The binder, a nanobody, covers a helical patch on D-ribose pyranase, together with the loop and strand that follow it. This surface mixes exposed hydrophobic side chains with acidic and basic ones. All structures and outcomes here are computed predictions, not measurements.

Target sequence: MKKSGILNKEICNLIGSMGHTDLLVISDSGLPIASDRYRIDVSIVGGKPGVFDVLDPVLEELEVEKVIFSEEMKTVSPKCLEETLKHLPEGIEVEFVPHVKFKELTNTQSKGVIRTGEQIPYSSIILVGGVTY

Starting nanobody: QVQLVESGGGLVQAGGSLRLSCGASGTTTIPKIMGWYRQASGKQRELVASILKSGITIYADSVKGRFTISRDNAKNTVYLQMNSLKPEDTAVYYCKAFLKSSGIMHDYWGQGTQVTVSS

Folding the sequences together gives this model.
């Protein structure tokens, strides 16, 4: 069996397929995900797993150069936004886009979407793949 | 040894203004996040505003447009300009800094400063 790190085979596959500027999305439970996206649904019930339960292990294994949030998160879920920023690497670029654009990026450009049970509004995160060299 | 010291609290009439300051001492590290929280009597501590090292700001909806957060990275100091104050803004205001100390990221909190807005 796998000795350490992420055990979920579909998440490992998604991380392994990520190139420079590819998009990996970690979604709350309500984010619409188009049927043609690679959806990895890890949700069990509301709130479980939370976004950080997925974000933290992913950041251990994926080089990320930028994160994208919905602009609405700033006003609707500012406490969650502040907490999320604590989980990100030092100096990472942070971008805010209208939620309409966030959904467009997710459903037309993402390499995959990991759906969590998170119920905090606008708590979804787009990770933009970086390079290690 | 990282210590946060707030100043600028006090009593003000509704519609008035106050400016809070908070300096972080005992470190040369520029905090990743600095911010202000408040706790009114009988309520939970809530986020007021935060500012990243890069200058990105976060505001609670209840203060947006009235409060302005800023920071001076050279002085490890964060400021909160509070305009158009309302009685509902009455609370103890706490400074927070999130920074690496001894290899680990920690939240550090000030002792708080009272802001009282009279009607």
């Amino acid at each position: 069996m796998k000795k350490s790190g992420i055990l979920n085979k579909e998440i490992c596959n998604l991380i392994g397929s990520m190139g420079h500027t590819d998009l990996l999305v970690i979604s709350d439970s309500g984010l619409p995900i188009a049927s043609d996206r690679y959806r990895i649904d890890v949700s069990i019930v509301g709130g479980k797993p939370g976004v950080f339960d997925v974000l933290d292990p992913v950041l251990e294994e994926l080089e990320v150069e930028k994160v994208i949030f919905s602009e609405e998160m700033k006003t609707v879920s500012p406490k969650c936004l502040e907490e999320t920023l604590k989980h990100l690497p030092e100096g990472i670029e942070v971008e805010f886009v209208p939620h309409v654009k966030f959904k467009e990026l997710t459903n037309t450009q993402s390499k995959g979407v990991i759906r969590t049970g998170e119920q905090i509004p606008y708590s979804s995160i787009i990770l933009v793949g970086g390079v290690t060299y | 040894q990282v210590q946060l010291v707030e100043s600028g609290g006090g009593l003000v009439q509704a519609g008035g203004s106050l400016r809070l300051s908070c300096g972080a001492s005992g470190t040369t590290t520029i905090p990743k996040i600095m911010g202000w929280y408040r706790q009114a009597s009988g309520k939970q501590r809530e986020l007021v505003a935060s500012i990243l090292k890069s200058g990105i700001t976060i505001y609670a909806d209840s203060v947006k447009g009235r409060f302005t957060i800023s920071r001076d990275n050279a002085k490890n100091t964060v400021y909160l300009q509070m305009n158009s104050l309302k009685p509902e803004d009455t609370a103890v205001y706490y400074c927070k800094a999130f920074l690496k100390s001894s290899g680990i990221m920690h939240d550090y909190w000030g002792q708080g400063t009272q802001v009282t807005v009279s009607s």

Numbering runs sequentially along each chain, not by an antibody scheme. The binder's CDR1 lies against the end of the target helix and the loop beyond, around target L85, K86 and L88. CDR2 reaches from the helix to target V94 and F96 on the strand, while CDR3 faces target E82 and K86. Every substitution is in the binder, and each variant is built on the working design, the best one so far.

## S54->N

S54, in CDR2, makes no lasting contact with the target. Does the S54->N variant still hold onto the target as well as before?

Yes, about as well, by prediction, so the starting sequence remains the working design. N54 finds no steady partner either, which probably explains the indifference. Binder D61 picks up a contact with target T75, to no evident benefit.

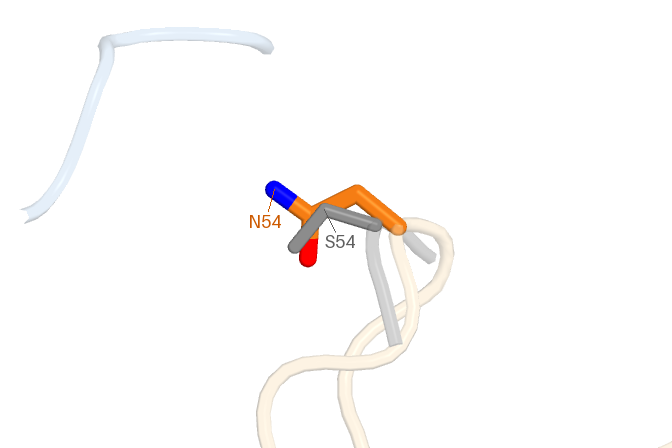
S54->N, with the old side chain gray and the new one orange; target residues, blue in close-ups, are too distant to appear here. Throughout, dashed lines are the polar contacts of just the one model drawn; the description keeps to bonds found in a majority of the models.

## I56->L

I56, in CDR2, rests on V94 and F96 of the target strand. Could I56->L give the binder a tighter hold?

Yes, a tighter hold is predicted, and this becomes the working design. L56 touches the same two residues, so no new partner explains the gain. Leucine branches farther from the backbone than isoleucine and may fit this hydrophobic spot more comfortably.

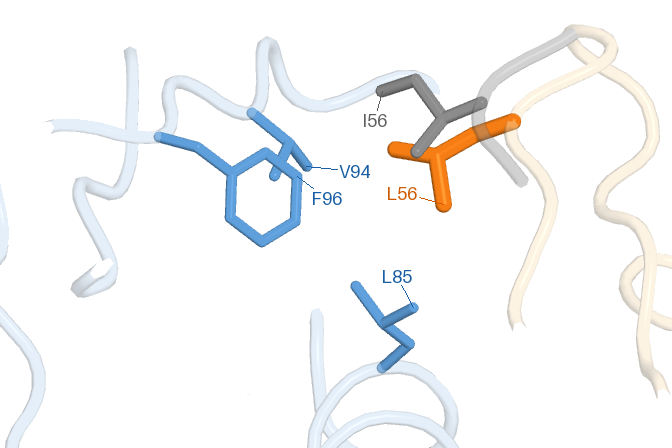
I56->L beside target L85, V94 and F96.

## K32->M + I33->N

In CDR1, K32 hydrogen-bonds to the backbone of target L85, K86 and L88 and touches target E90, while I33 leans on target L85 and K86. What would you expect from K32->M + I33->N?

Expect much weaker binding, according to the model, so the pair is dropped. The variant cannot be placed reliably on the target. Methionine lacks lysine's hydrogen-bonding tip, and asparagine makes a hydrophobic contact polar; either could be responsible.

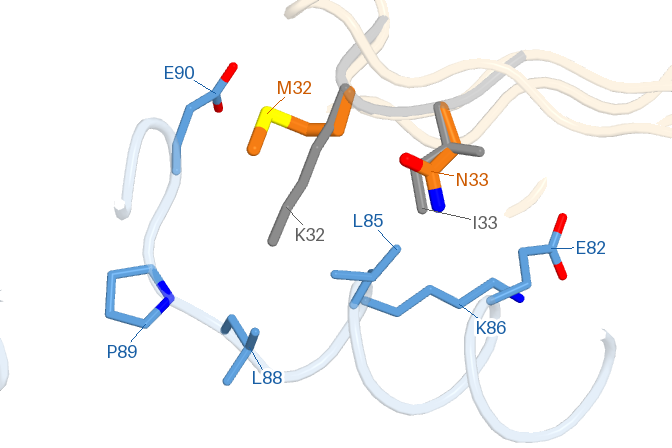
K32->M + I33->N near target E82, L85, K86, L88 and E90.

## S50->Q + K96->R

S50 in CDR2 hydrogen-bonds to target E82. K96 in CDR3 forms a salt bridge with that same glutamate, close to the like charge of target K86. Does S50->Q + K96->R impair binding?

Yes, predicted binding is badly impaired, and neither substitution is kept. No dependable bound structure emerges. Both new side chains could in principle bond to glutamate, but both are larger, so crowding is a plausible cause.

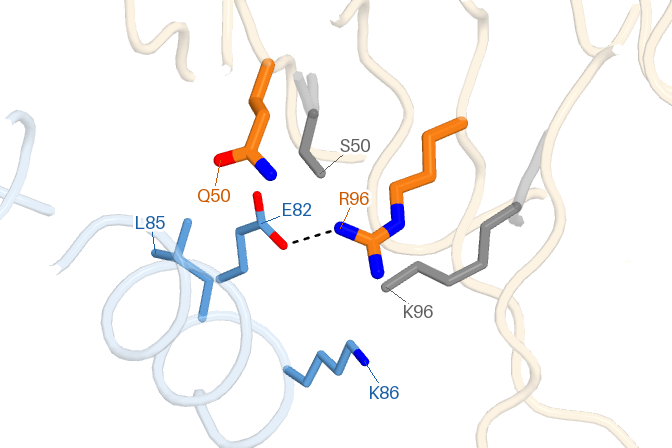
S50->Q + K96->R with target E82, L85 and K86.

## L52->F + Y59->R

In CDR2, L52 sits against target L85, and Y59 only grazes target K74 and P78. True or false: the L52->F + Y59->R variant binds less tightly than the working design.

True, far less tightly in the prediction, and it is set aside. F52 still meets target L85, and R59 brushes only target K74. Binder D61 gains target T75, but binder K32 loses target E90 and binder I33 loses target L85. Either the added bulk or the added charge may shift the binder.

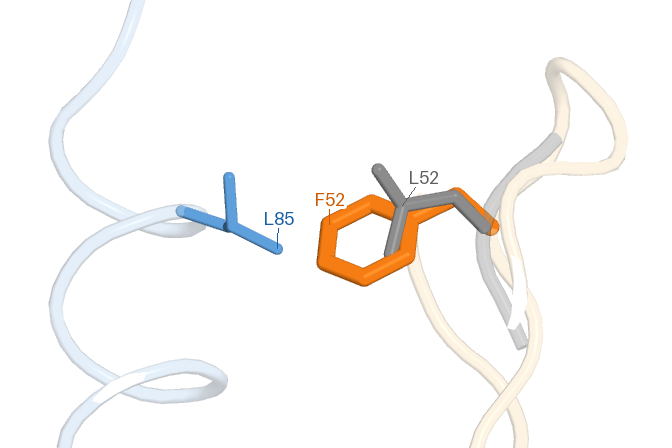
L52->F next to target L85.

## S50->F + L56->Y

S50 hydrogen-bonds to target E82, and L56 covers target V94 and F96. Is it true that S50->F + L56->Y would leave binding unaffected?

No, modelled binding drops steeply, and the working design stands. F50 presses on target L81, E82 and L85 without the hydrogen bond, and Y56 keeps only target F96. Binder I58 moves off target P78 and E82 onto K74, and binder K32 loses target E90. One or both rings may be too bulky for the original fit.

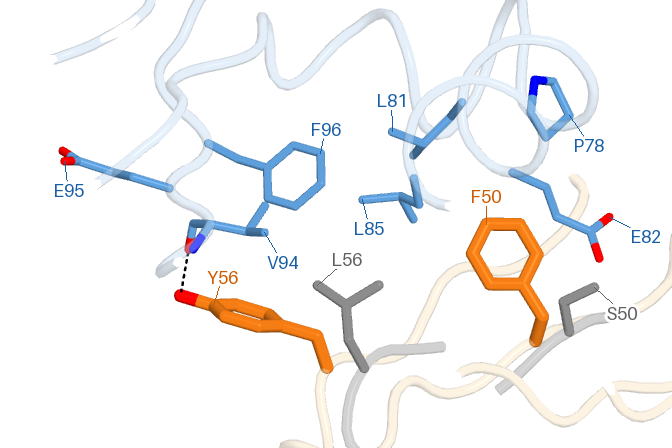
S50->F + L56->Y among target L81, E82, L85, V94 and F96.

## K100->R

K100, in CDR3, has no steady partner on the target. Does the K100->R variant hold on as well as before?

Yes, the computed hold is about the same, so the working design is unchanged. R100 keeps the positive charge and likewise makes no lasting contact, so the target probably sees little difference.

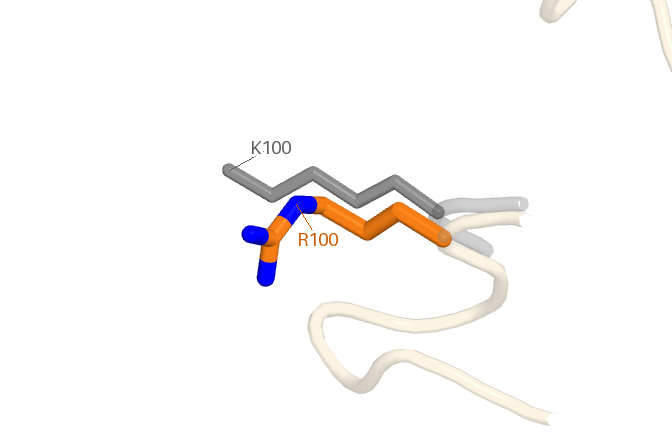
K100->R, with no target residue near enough to draw.

## Y59->K

Y59 lies at the rim of the interface, just brushing target K74 and P78. Could Y59->K tighten the binder's hold?

No, a much looser hold is predicted, and tyrosine stays. K59 grazes only target K74, while binder D61 gains target T75. These small contact changes hardly explain so large a loss. Repulsion from target K74 is one possibility, and it would also fit the earlier variant containing R59.

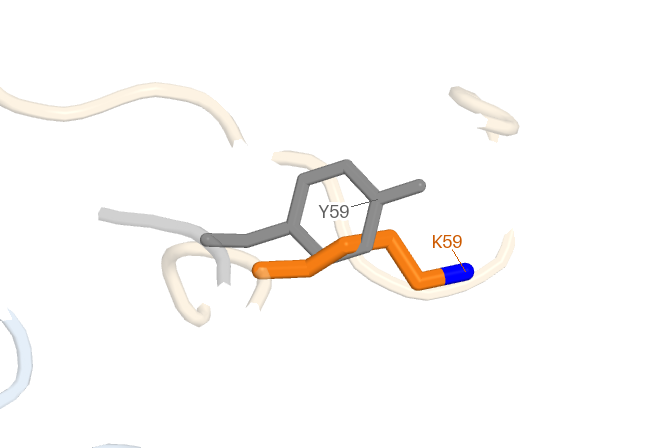
Y59->K, with no target residue within drawing distance.

## D107->N

D107, in CDR3, forms a salt bridge with target K86. What would you expect if D107->N were applied?

Expect weaker binding, as predicted here, so aspartate is retained. N107 still hydrogen-bonds to target K86. Because the two side chains are nearly the same shape, the missing negative charge is the likely cause.

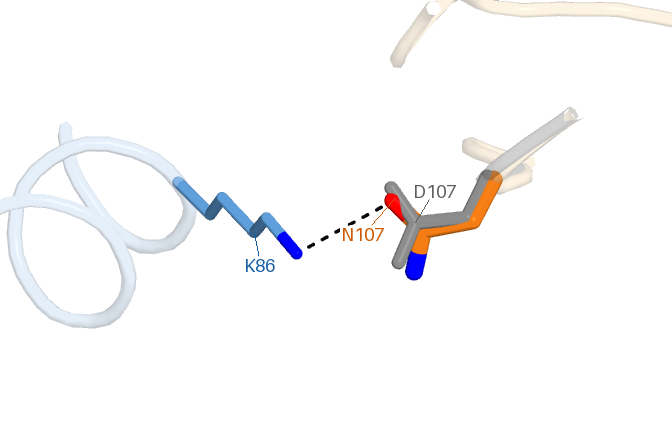
D107->N facing target K86.

## I33->Q + L56->F

I33 lies against target L85 and K86, and L56 against target V94 and F96. Does I33->Q + L56->F impair binding?

Yes, severely in the model, and the variant is discarded. Q33 hydrogen-bonds to the backbone of target E82 and still touches target K86, but leaves L85. F56 keeps target F96 and trades V94 for L85. The new hydrogen bond apparently cannot make up for the altered hydrophobic fit, though the blame cannot be divided.

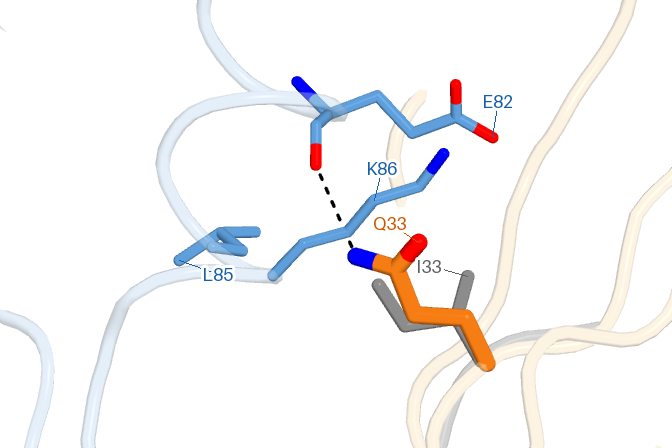
I33->Q with target E82, L85 and K86.

## L56->V + F98->Y

L56 spans target V94 and F96, while F98 in CDR3 lies along target K86. True or false: the L56->V + F98->Y variant binds less tightly than the working design.

True, predicted binding is far weaker, and neither change carries forward. V56 reaches only target V94, whereas Y98 stays on target K86. Binder S50 and I58 no longer sit snugly against target E82, I58 also leaves target P78, and binder D61 gains target T75. Valine may be too short, but the new hydroxyl on Y98 could also contribute.

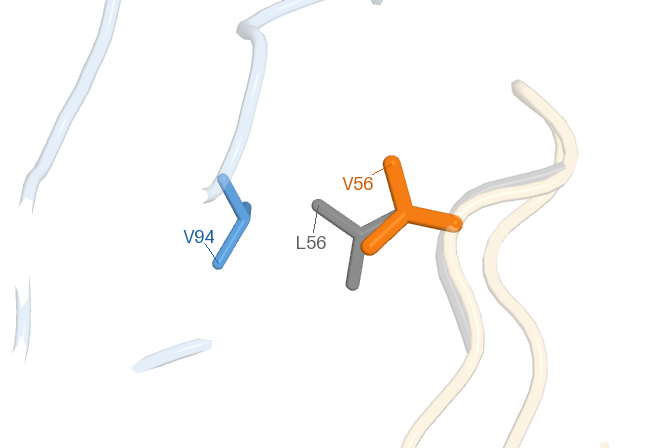
L56->V beside target V94.

## K32->N + F98->Y

K32 bonds to the target backbone at L85, K86 and L88, and F98 rests on target K86. Would K32->N + F98->Y leave binding unaffected?

No, computed binding falls sharply, and the pair is rejected. The model finds no trustworthy arrangement of the complex. Asparagine is probably too short to replace lysine's bonds, although Y98 has now appeared in two poor variants and remains suspect.

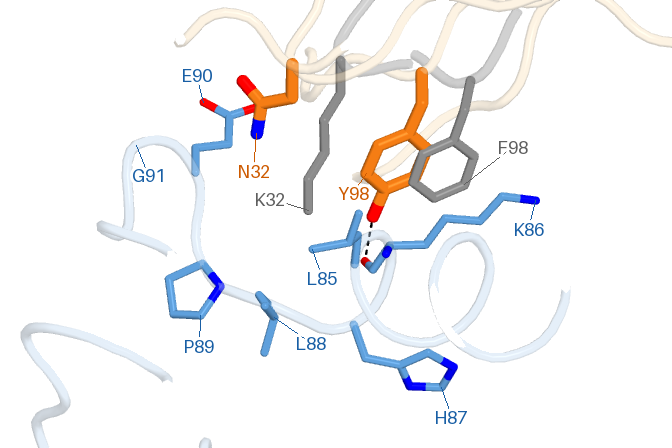
K32->N + F98->Y along the target stretch from L85 to G91.

## T57->E + K100->R

Neither T57 in CDR2 nor K100 in CDR3 touches the target consistently. Does the T57->E + K100->R variant still hold on as well?

Yes, its predicted hold is much the same, and the working design stays as it is. E57 and R100 also lack steady contacts, which is probably why even an added charge is tolerated.

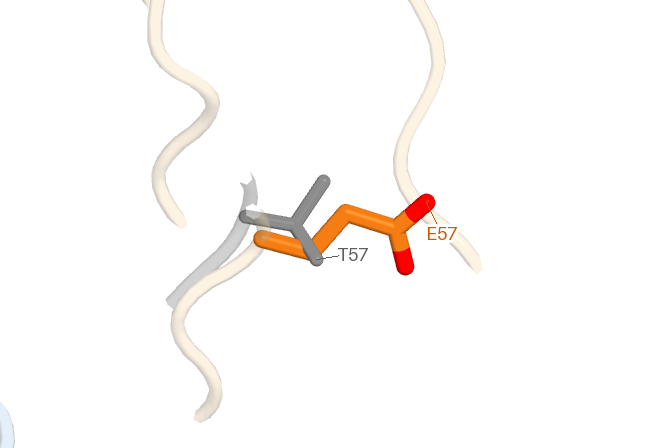
T57->E, with no target residue close enough to show.

## I58->V + F98->R

I58, in CDR2, nestles against target P78, L81 and E82, and F98 lies on target K86. Could I58->V + F98->R give a tighter hold?

No, the modelled hold is far looser, so both are dropped. The binder's position becomes too uncertain to read contacts from. Valine offers the helix less hydrophobic surface, and arginine would put a positive charge beside target K86; either might do the damage.

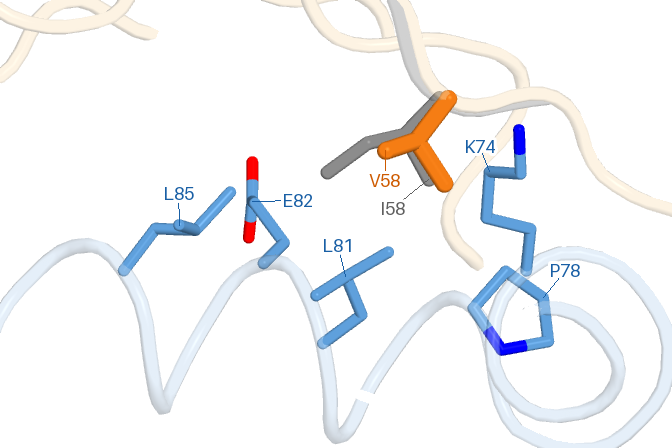
I58->V near target K74, P78, L81, E82 and L85.

## I58->Y

Here I58, the partner of target P78, L81 and E82, changes alone. What would you expect from I58->Y?

Expect much weaker binding, the model says, so isoleucine remains. Y58 touches target L81, E82 and L85 and even hydrogen-bonds to E82, but gives up P78. Binder S50 loses its close fit against target E82, while binder D61 gains target T75. The large ring seems to disturb more than its new bond repays.

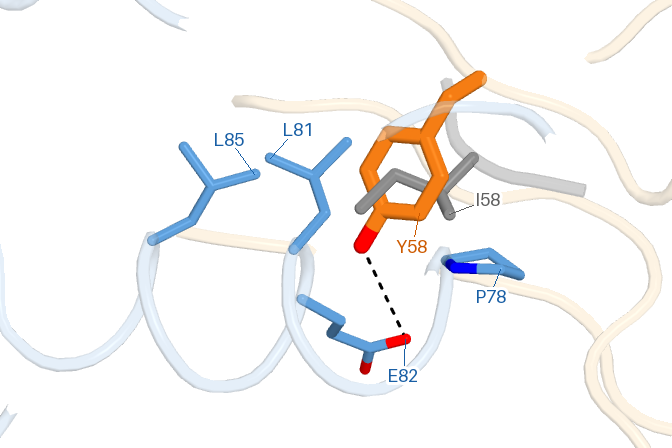
I58->Y against target P78, L81, E82 and L85.

## L52->T + T57->E

L52 contacts target L85, while T57 has no lasting partner. Does L52->T + T57->E impair binding?

No, it improves predicted binding and becomes the working design. T52 only skims target L85, and E57 makes no steady contact. However, binder L56 now reaches target L85, and binder K32 settles against target K86. A smaller residue at 52 may let its neighbours close in. Since an earlier variant with E57 was neutral, T52 is the likelier contributor, but it is not tested alone.

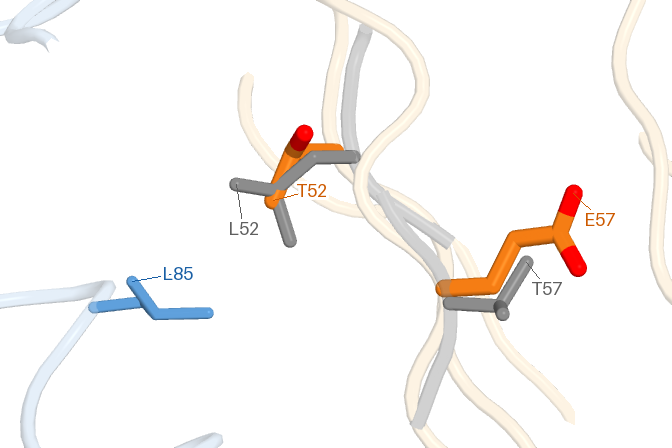
L52->T + T57->E with target L85.

## K32->L

K32 now lies against target K86 and hydrogen-bonds to the backbone of target K86 and L88. True or false: the K32->L variant binds less tightly than the working design.

True, it is predicted to bind far less tightly, and lysine is kept. L32 makes only a glancing contact with target E90. Backbone carbonyls at the end of a helix welcome a positively charged hydrogen-bond donor, so losing that anchor probably explains the result.

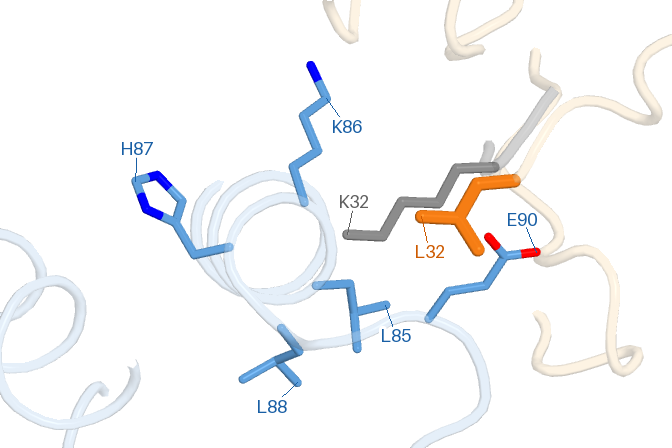
K32->L near target L85, K86, H87, L88 and E90.

## K96->H + F98->W

K96 forms its salt bridge with target E82 near target K86, on which F98 rests. Is it true that K96->H + F98->W would leave binding unaffected?

No, predicted binding drops, and the pair is not adopted. H96 scarcely reaches target E82 or K86. W98 stays on target K86, but binder K32 loses both its hydrogen bond and its close contact with that residue. The lost salt bridge, the larger ring or both may be responsible.

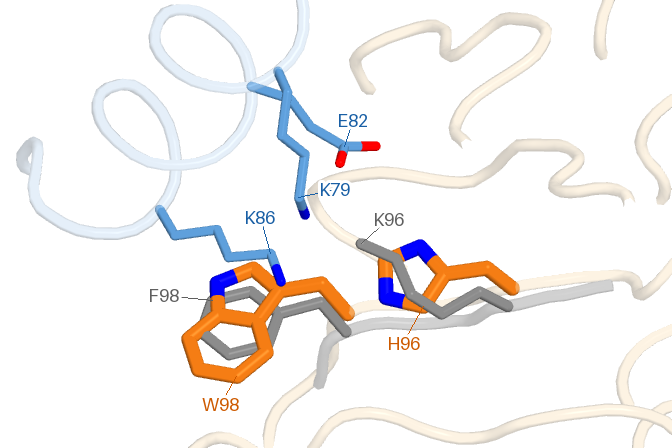
K96->H + F98->W with target K79, E82 and K86.

## What this target wants

The best design carries L52->T + I56->L + T57->E, all in CDR2. It is predicted to bind far better than the starting nanobody, and its interface is modelled with confidence.

Final sequence: QVQLVESGGGLVQAGGSLRLSCGASGTTTIPKIMGWYRQASGKQRELVASITKSGLEIYADSVKGRFTISRDNAKNTVYLQMNSLKPEDTAVYYCKAFLKSSGIMHDYWGQGTQVTVSS

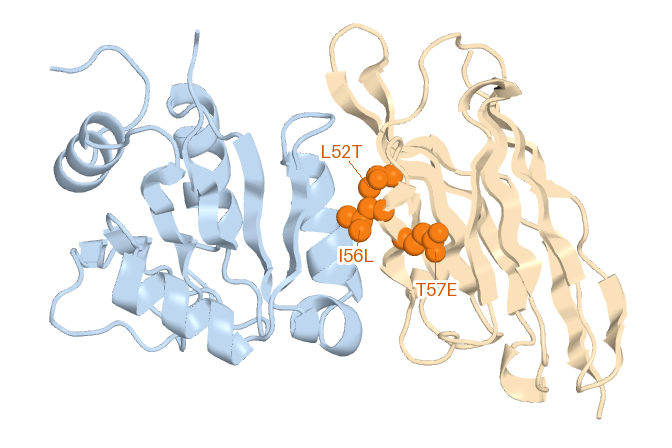
The whole final complex, with the target pale blue, the binder pale orange and the side chains that differ from the start as orange spheres.

The predictions favor well-placed charges on the binder: lysine at 32 to bond with the backbone where the target helix ends, and aspartate at 107 to pair with target K86. Single substitutions support both. Target E82 is held by binder Y37, S50 and K96, where a small hydroxyl at 50 and lysine at 96 appear preferable, though that evidence comes from paired changes. Binder Y37 is untested, as are L47 on target P78 and K53 on target E90.

For the hydrophobic surface, the predictions favor medium-sized aliphatic side chains: leucine at binder position 56 across target L85, V94 and F96, and isoleucine at 58 along the helix. Less directly, they support binder I33, F98 and a small residue at 52. They also favor keeping Y59, despite its slight contact, while positions 54, 57 and 100 tolerate the substitutions tried.

They argue against removing the charge at 32 or 107, adding a positive charge at 59, and putting new aromatic rings into the CDR2 contact face, even when a ring brings an extra hydrogen bond.